Client: My antibody Fv is aimed at a bacterial DUF1476 domain-containing protein. How does it sit?

Target: MTTFDEREQGFERKFAHDQELEFKATARRNRLLGEWAAGLMGLATAEEYARAVVKSDFEQPGDEDVLRKVFEDLKGAGVSTTEGEVRMKMAELLAQAREQIKSE

Starting design: VH: QVQLVESGGGSVQPGRSLRLSCEASGFTFSNYSMHWVRQPPGKGLEWVSSISGGGGSTAYADSVKGRFTISRDNARNSLYLQMNSLRLEDTAFYYCAKIFLFGGSSGKVQDYWGQGTLVTVSS VL: QSVLTQPPSASGTPGQRVTISCSGSSSNSDFLGVYWYQQLPGTAPKLLIYRNNKRPSGVPDRFSGSRSGTSASLAISGLRSEDEADYYCAAIEFSEDFLPVFGTGTKVTVL

Folding the sequences together gives this model.
Amino acid sequence: MTTFDEREQGFERKFAHDQELEFKATARRNRLLGEWAAGLMGLATAEEYARAVVKSDFEQPGDEDVLRKVFEDLKGAGVSTTEGEVRMKMAELLAQAREQIKSE
Amino acid sequence: QVQLVESGGGSVQPGRSLRLSCEASGFTFSNYSMHWVRQPPGKGLEWVSSISGGGGSTAYADSVKGRFTISRDNARNSLYLQMNSLRLEDTAFYYCAKIFLFGGSSGKVQDYWGQGTLVTVSS
Amino acid sequence: QSVLTQPPSASGTPGQRVTISCSGSSSNSDFLGVYWYQQLPGTAPKLLIYRNNKRPSGVPDRFSGSRSGTSASLAISGLRSEDEADYYCAAIEFSEDFLPVFGTGTKVTVL
């Protein structure tokens, strides 16, 4: 029987190696992030913003570009936040996205 | 070198079942999502179903939901498609594929397709 | 499910440029990126273009892709007889499930 730590690490390594699962988890994370940020900015349609966040990461993959986009948009709308807070939210939402995909 | 070899095609009457198999070699099979794509003779490609590397996530085209079941046996490097309640419109070449469409920022940009197996549904 | 529409055929003489369109269902494109496949007679499809305009290693630079909104295009410059094949666009549908979708296909004839 593996320890809890070994099972969790094994799942994360396997999940990260499957390019399609990782693509879907990242895309879902970006949608969730966009919905969260749209809520803070008071946007009328969160779906349009979330779509833009997902598409920006697809065109230029990498968490730093997504972080910069969302952080700058939040600052531009007068929302009080830091890059560190957005980065922590991104990590939280990625874990949530992976769990949602696992239960589907 | 990567190989995907389909088998299990044949002629059956409507309402019957077939099970397709795909044997994979030349890559770490369990690390990759796999797909079934079909092509009616003389017509275009249609995505049918997908399964994640570990087997825990599946997806199906609307046209086959409830009738087809995708599965895999990672110990045998095998992909399967169980096709129940077959219809005339299921007649096609069925391809087993490792498709790059979902490829991330790393890894090789390469598709691998089998040569296809023909399923004919007729009375 | 979404549909990617292509013209059923296109033709050209050797040396000419042939262009194949691929159109989504709406102006608010629900697709993340466009891919192109070549299928020579009696063979499985081969990836030609990925993520709108990128070529895998080994694909000649006379094949190029572009995208504007819900429309995409494959261009074959310097048409050769070996380019006679069926060509399919494909995409990832922007939805909860991110499903693959193939285009209706275009037969290219070299005259």
């Amino acid at each position: 029987m593996t320890t809890f730590d070994e099972r969790e690490q094994g799942f994360e390594r396997k999940f990260a190696h499957d390019q399609e699962l990782e693509f879907k988890a990242t895309a879902r994370r970006n949608r969730l992030l966009g919905e969260w940020a749209a809520g803070l900015m008071g946007l009328a349609t969160a779906e349009e913003y979330a779509r833009a966040v997902v598409k920006s990461d697809f065109e230029q993959p990498g968490d730093e570009d997504v972080l910069r986009k969302v952080f700058e948009d939040l600052k531009g709308a007068g929302v009080s936040t830091t890059e560190g807070e957005v980065r922590m939210k991104m990590a939280e939402l990625l874990a949530q996205a992976r769990e949602q995909i696992k239960s589907e | 070198q990567v190989q995907l070899v389909e088998s299990g095609g044949g002629s059956v009457q409507p309402g019957r079942s077939l099970r397709l198999s795909c044997e994979a070699s030349g890559f770490t099979f369990s690390n990759y999502s796999m797909h079934w794509v079909r092509q009616p003779p003389g017509k275009g490609l249609e995505w049918v179903s997908s399964i994640s590397g570990g087997g825990g996530s599946t997806a199906y085209a609307d046209s086959v939901k409830g009738r087809f079941t995708i599965s895999r046996d990672n110990a045998r490097n095998s992909l399967y498609l169980q096709m129940n309640s077959l219809r005339l419109e299921d007649t096609a070449f069925y391809y087993c594929a490792k498709i790059f469409l979902f490829g991330g920022s790393s890894g090789k940009v390469q598709d691998y397709w089998g040569q296809g197996t023909l399923v004919t549904v007729s009375s | 499910q979404s549909v990617l529409t292509q013209p059923p055929s296109a033709s050209g003489t050797p040396g000419q440029r042939v262009t194949i369109s691929c159109s989504g269902s709406s102006s608010n494109s629900d697709f993340l990126g466009v891919y192109w496949y070549q299928q020579l007679p009696g063979t499985a499809p081969k990836l030609l273009i990925y993520r709108n305009n990128k070529r895998p290693s080994g694909v000649p630079d006379r094949f190029s892709g572009s995208r504007s909104g819900t429309s995409a295009s494959l261009a074959i410059s310097g048409l050769r007889s070996e380019d006679e094949a069926d060509y399919y666009c494909a995409a990832i549908e922007f939805s909860e499930d991110f499903l693959p979708v193939f285009g209706t296909g275009t037969k290219v004839t070299v005259l």

Consultant: The structures are modeled, so every binding effect is a prediction too. Numbering runs sequentially along each chain.

The site is largely helical. VH S33, H35 and the G53 backbone hydrogen-bond to the target's acidic D18 and E20, while VH F102 lies against target E20, F23 and K24. VL L32, I92, F94 and F98 cover a hydrophobic patch formed by target F23, A27, V54 and F58. VL D30 and E96 form salt bridges with target R51 and R31, respectively.

Client: I'm thinking about VH S106T. Worth it?

Consultant: Not for binding; no change is expected. In CDR-H3, S106 makes a backbone hydrogen bond to target Q19, whereas threonine only grazes that residue. The bond seems dispensable, and the starting design remains the baseline.

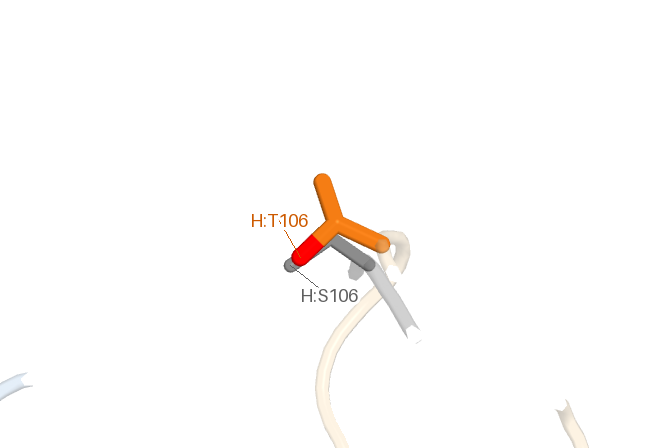
VH S106T, with the old side chain gray and the new one orange; target residues, blue in these close-ups, are too distant to appear here. Dashes in these pictures mark polar contacts in a single prediction; the text counts only contacts that most of the models share.

Client: I need a binder at least as good as the baseline. Does VL F98H clear that bar?

Consultant: No, it is predicted to fall far short. F98 in CDR-L3 rests on target F23 and A27, and with histidine no reliable complex emerges. A smaller, more polar ring probably suits that hydrophobic surface poorly.

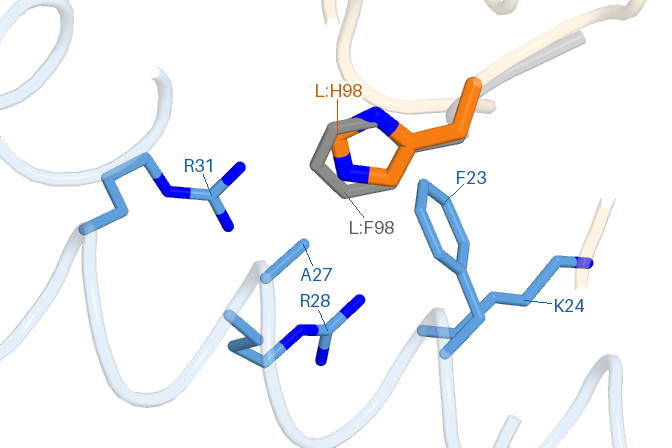
VL F98H with target F23, K24, A27, R28 and R31.

Client: Does VH G104S improve, impair or maintain binding?

Consultant: It likely maintains it. Both glycine and serine only brush target Q19 from CDR-H3. The VH S106 bond to Q19 disappears, again at no apparent cost, and the baseline stays.

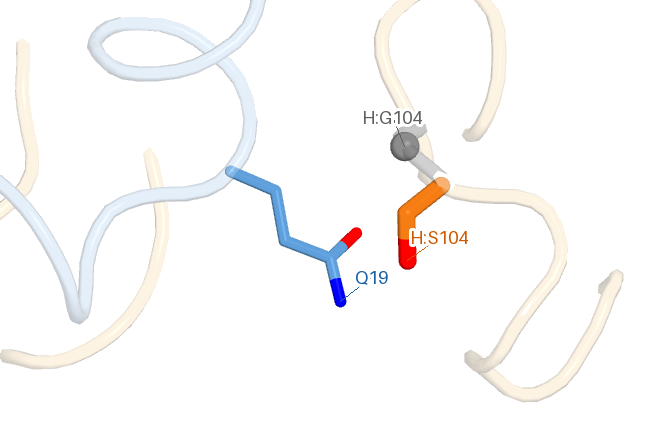
VH G104S beside target Q19.

Client: Is VH F102Y worth making?

Consultant: Probably, yes. A gain in binding is predicted, and this becomes the baseline. Tyrosine keeps the CDR-H3 ring against target E20, F23 and K24, although VH S33 loses its hydrogen bond to E20. A hydroxyl may suit those charged neighbors, but no new contact accounts for the gain.

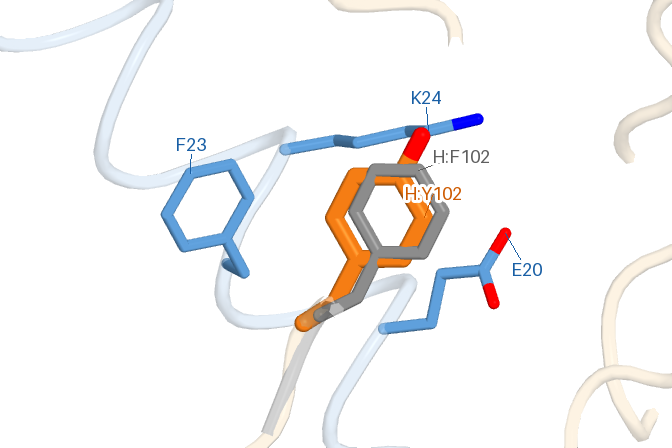
VH F102Y with target E20, F23 and K24.

Client: Does VH G53R with VL D30T/F98S at least match that?

Consultant: No, predicted binding is far worse, with no dependable pose. In the baseline, the VH G53 backbone bonds to target D18, VL D30 pairs with target R51, and VL F98 now packs against target A27 and V54. The replacements add bulk, remove a charge and remove a ring all at once, so I can't single one out.

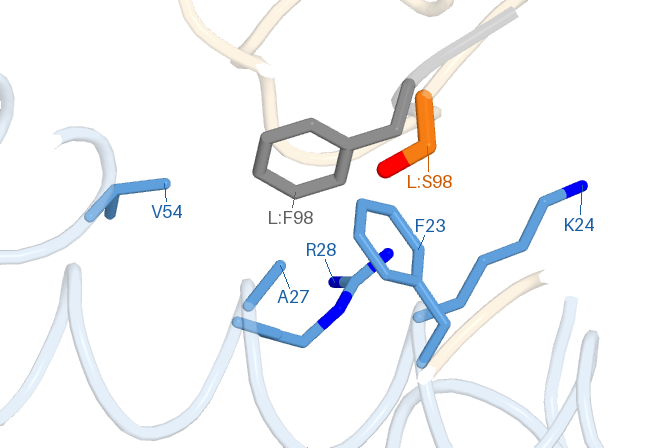
VL F98S, with the variant laid onto the earlier pose, near target F23, K24, A27, R28 and V54.

Client: What's your estimate for VH S57G?

Consultant: It likely impairs binding. S57 in CDR-H2 lightly touches target L21 and I101, while glycine makes no lasting contact. VL shifts its packing too, with L32 gaining target F23 and losing K55. Glycine may loosen the loop, though the contacts don't settle the cause.

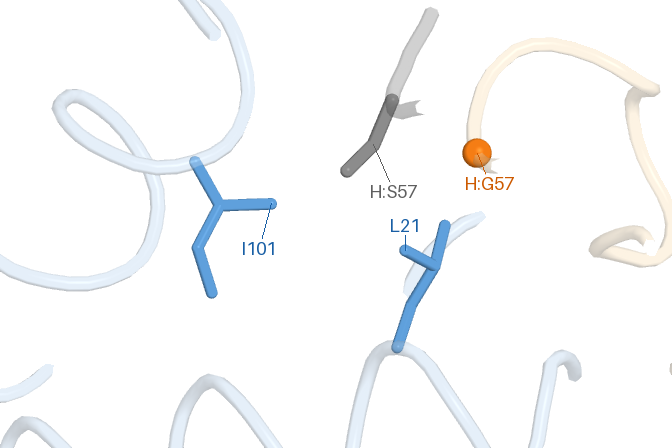
VH S57G with target L21 and I101.

Client: Would VH I99A be worthwhile?

Consultant: Probably not; binding is predicted to fall sharply. I99 has no steady contact with the target, yet alanine leaves the complex without a credible pose. I infer that its bulk supports CDR-H3 from within the antibody.

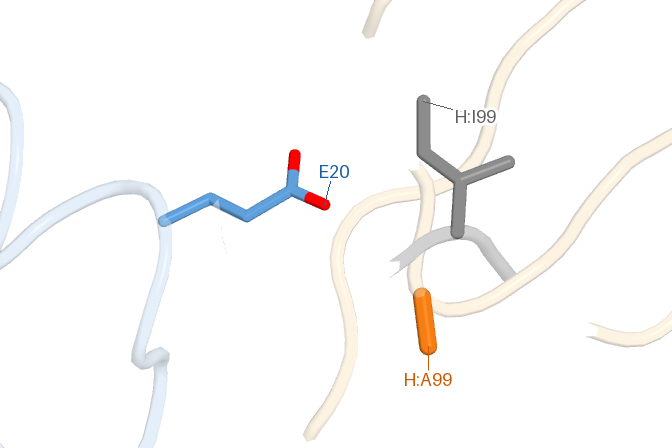
VH I99A near target E20.

Client: Does VL D30Y hold up against the baseline?

Consultant: No, it is expected to fall well below it. D30 in CDR-L1 forms a salt bridge with target R51, and the tyrosine design finds no trustworthy pose. Losing the negative charge, adding a bulky ring, or both could be responsible.

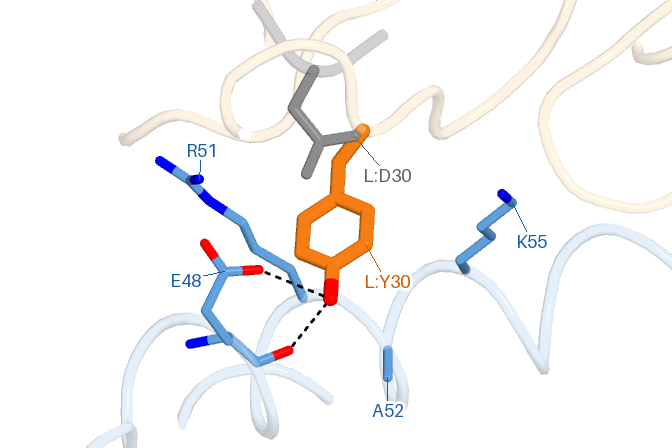
VL D30Y with target E48, R51, A52 and K55.

Client: Which way does VL F94Y move binding?

Consultant: It likely improves it, and we carry it forward. The CDR-L3 ring still packs against target R51 and V54, and now reaches R31 as well. That arginine also gains a backbone hydrogen bond with VL E96 and packing from VL F98. Tyrosine plausibly suits this border, offering a ring to the valine and a polar tip to the arginines.

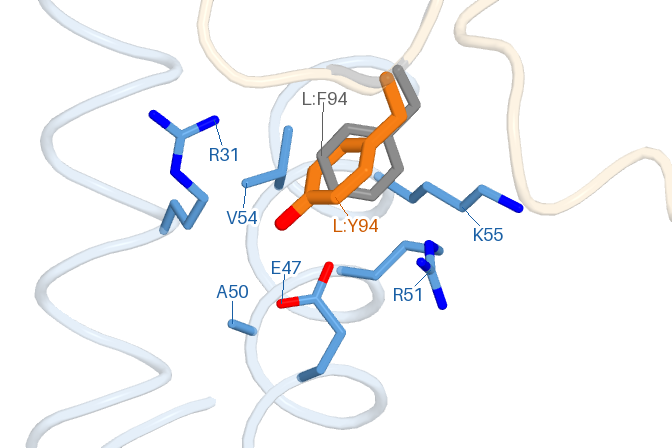
VL F94Y with target R31, E47, A50, R51, V54 and K55.

Client: I'm considering VL E96W next. Worth it?

Consultant: Probably, yes. Stronger binding is predicted, making this the baseline. By now, E96 in CDR-L3 engages target R28 and R31 through backbone hydrogen bonds, without its original salt bridge. Tryptophan keeps the R28 bond and spreads across R28, R31, L32 and E35 of the target. Its broad ring probably gains by covering the leucine and the long stems of the charged side chains. Elsewhere, VH S33 gains a bond to target D18 and VH T58 bonds to target S103, while VL F98 leaves R31.

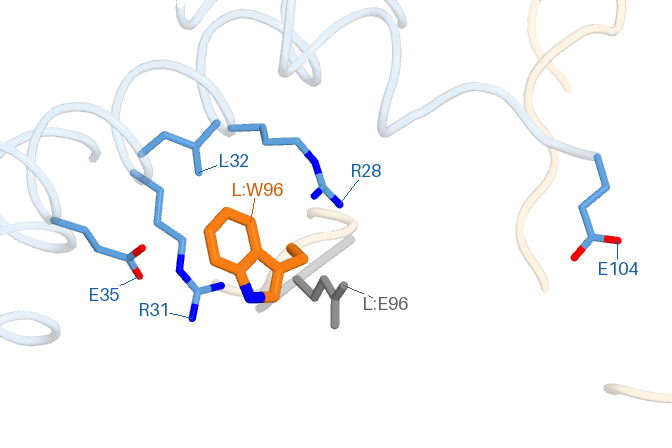
VL E96W with target R28, R31, L32, E35 and E104.

Client: If I go back with VH Y102F, is the binder at least as good?

Consultant: No, a large drop is predicted. Phenylalanine packs against the same target E20, F23 and K24, but VH G56 and T58 lose their bonds to target S103, and VL D97 comes near the like-charged target E104. Both comparisons favor tyrosine, perhaps because its hydroxyl helps settle the overall fit.

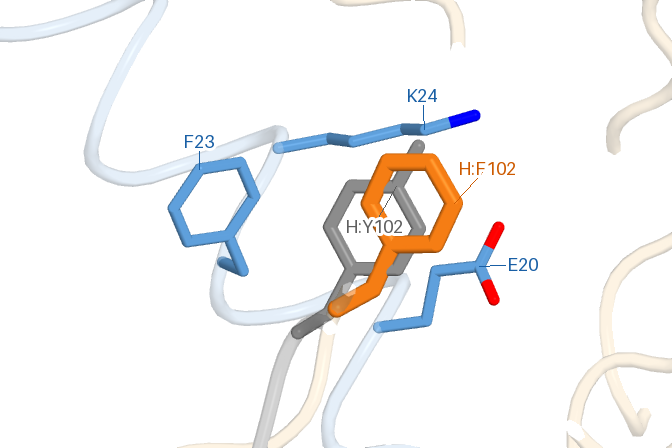
VH Y102F with target E20, F23 and K24.

Client: Does VH S33E help, hurt or change nothing?

Consultant: It likely hurts binding badly. S33 in CDR-H1 hydrogen-bonds to target D18 and packs against E20. Glutamate gains a salt bridge with target K24 but gives up the D18 bonds. VH H35 also loses its bond to E20, and CDR-H2 loses bonds to target I101 and S103. A negative charge beside two target acids probably costs more than the new bridge returns.

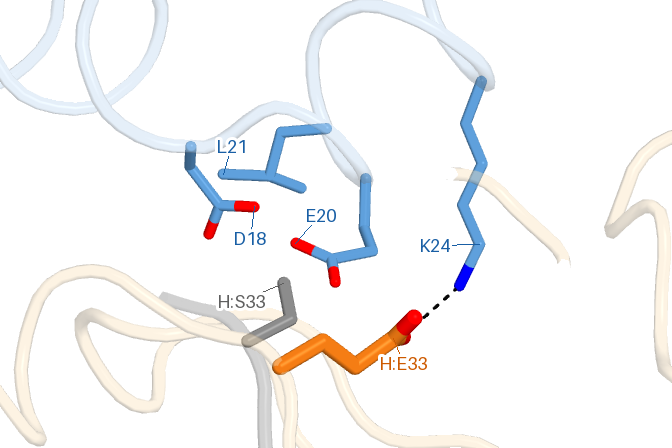
VH S33E with target D18, E20, L21 and K24.

Client: Is VH N31L worth a try?

Consultant: Probably not; predicted binding falls steeply. N31 in CDR-H1 packs against target H17 and hydrogen-bonds to it. With leucine the pose shifts: it lies against target K14 and L21, and VH S33 trades D18 and E20 for a bond to target K24. The polar amide may help keep the loop in register.

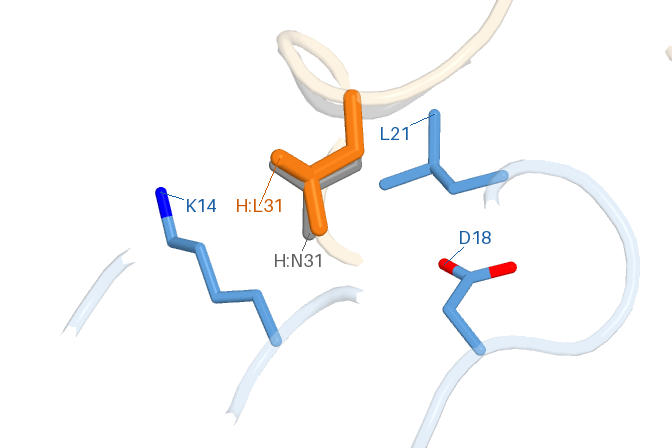
VH N31L, with the old binder laid onto the new pose, near target K14, D18 and L21.

Client: Does VH Y32D with VL I92Y/Y94E clear the bar?

Consultant: No, it is predicted to miss widely, and no convincing pose forms. In the baseline, VH Y32 skims target D18 and VL I92 packs against target F23. VL Y94 covers target R31, R51 and V54, and now hydrogen-bonds to R31. An acid near D18, crowding at F23 or the lost ring at VL 94 could each contribute.

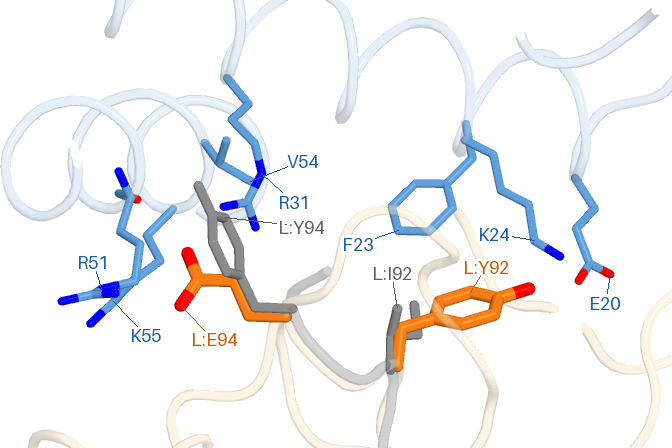
VL Y94E/I92Y with target E20, F23, K24, R31, R51, V54 and K55.

Client: What do you expect from VH Y32N/S33Y/T58Y?

Consultant: It likely improves binding, so it becomes the baseline. N32, like the tyrosine before it, scarcely meets target D18. Y33 gives up serine's D18 bonds but packs against target E20 and L21, as VH S52 loses contact with L21. Y58 in CDR-H2 drops threonine's bonds to target S103 and only brushes E104. The added packing at VH 33 is a plausible source of the gain, but no design isolates it. Evidently those D18 and S103 bonds aren't essential, which points further toward charge as the trouble with S33E.

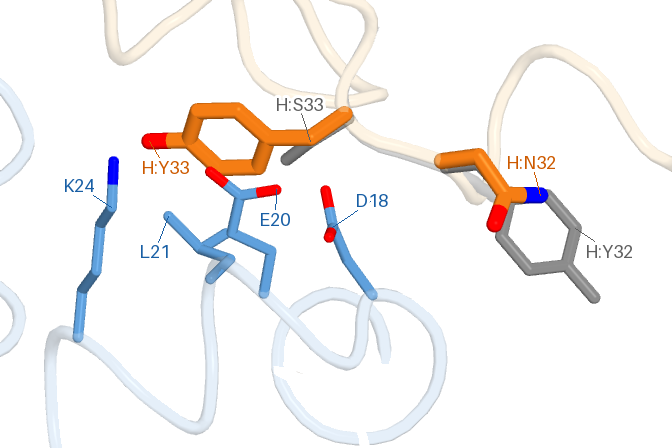
VH S33Y/Y32N with target D18, E20, L21 and K24.

Client: Which design is best overall?

Consultant: That one, carrying VH Y32N/S33Y/T58Y/F102Y and VL F94Y/E96W. It is predicted to bind far better than the start, with a confidently modeled interface.

Its sequence: VH: QVQLVESGGGSVQPGRSLRLSCEASGFTFSNNYMHWVRQPPGKGLEWVSSISGGGGSYAYADSVKGRFTISRDNARNSLYLQMNSLRLEDTAFYYCAKIFLYGGSSGKVQDYWGQGTLVTVSS VL: QSVLTQPPSASGTPGQRVTISCSGSSSNSDFLGVYWYQQLPGTAPKLLIYRNNKRPSGVPDRFSGSRSGTSASLAISGLRSEDEADYYCAAIEYSWDFLPVFGTGTKVTVL

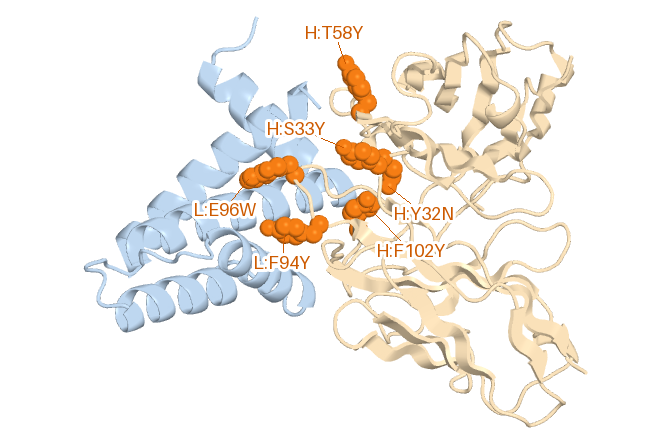
The whole final complex, with the target pale blue, the binder pale orange and side chains that differ from the start as orange spheres.

Client: So what does this target want from a binder?

Consultant: The predictions favor aromatic rings with a polar group where charged and hydrophobic target residues meet: VH Y102 on E20, F23 and K24, VL Y94 on R31, R51 and V54, and VL W96 on R28, R31, L32 and E35. VH Y33 fits that pattern, though its own contribution is uncertain.

They favor hydrophobic side chains at VL L32, I92 and F98 over the target's F23, A27, V54 and F58. Around that patch, the best model pairs VL D30 with target R51 and K55, and VL D97 with target R28. Hydrogen bonds join VH H35 to target E20 and the VH G53 backbone to target D18.

They also favor keeping VH N31, S57 and I99, even though I99 makes no steady target contact. VH 104 and 106 tolerate the small replacements tried. The things to avoid are an acid at VH 33, a small polar side chain at VL 98, a bulky neutral ring at VL 30, and loss of the hydroxyl at VH 102.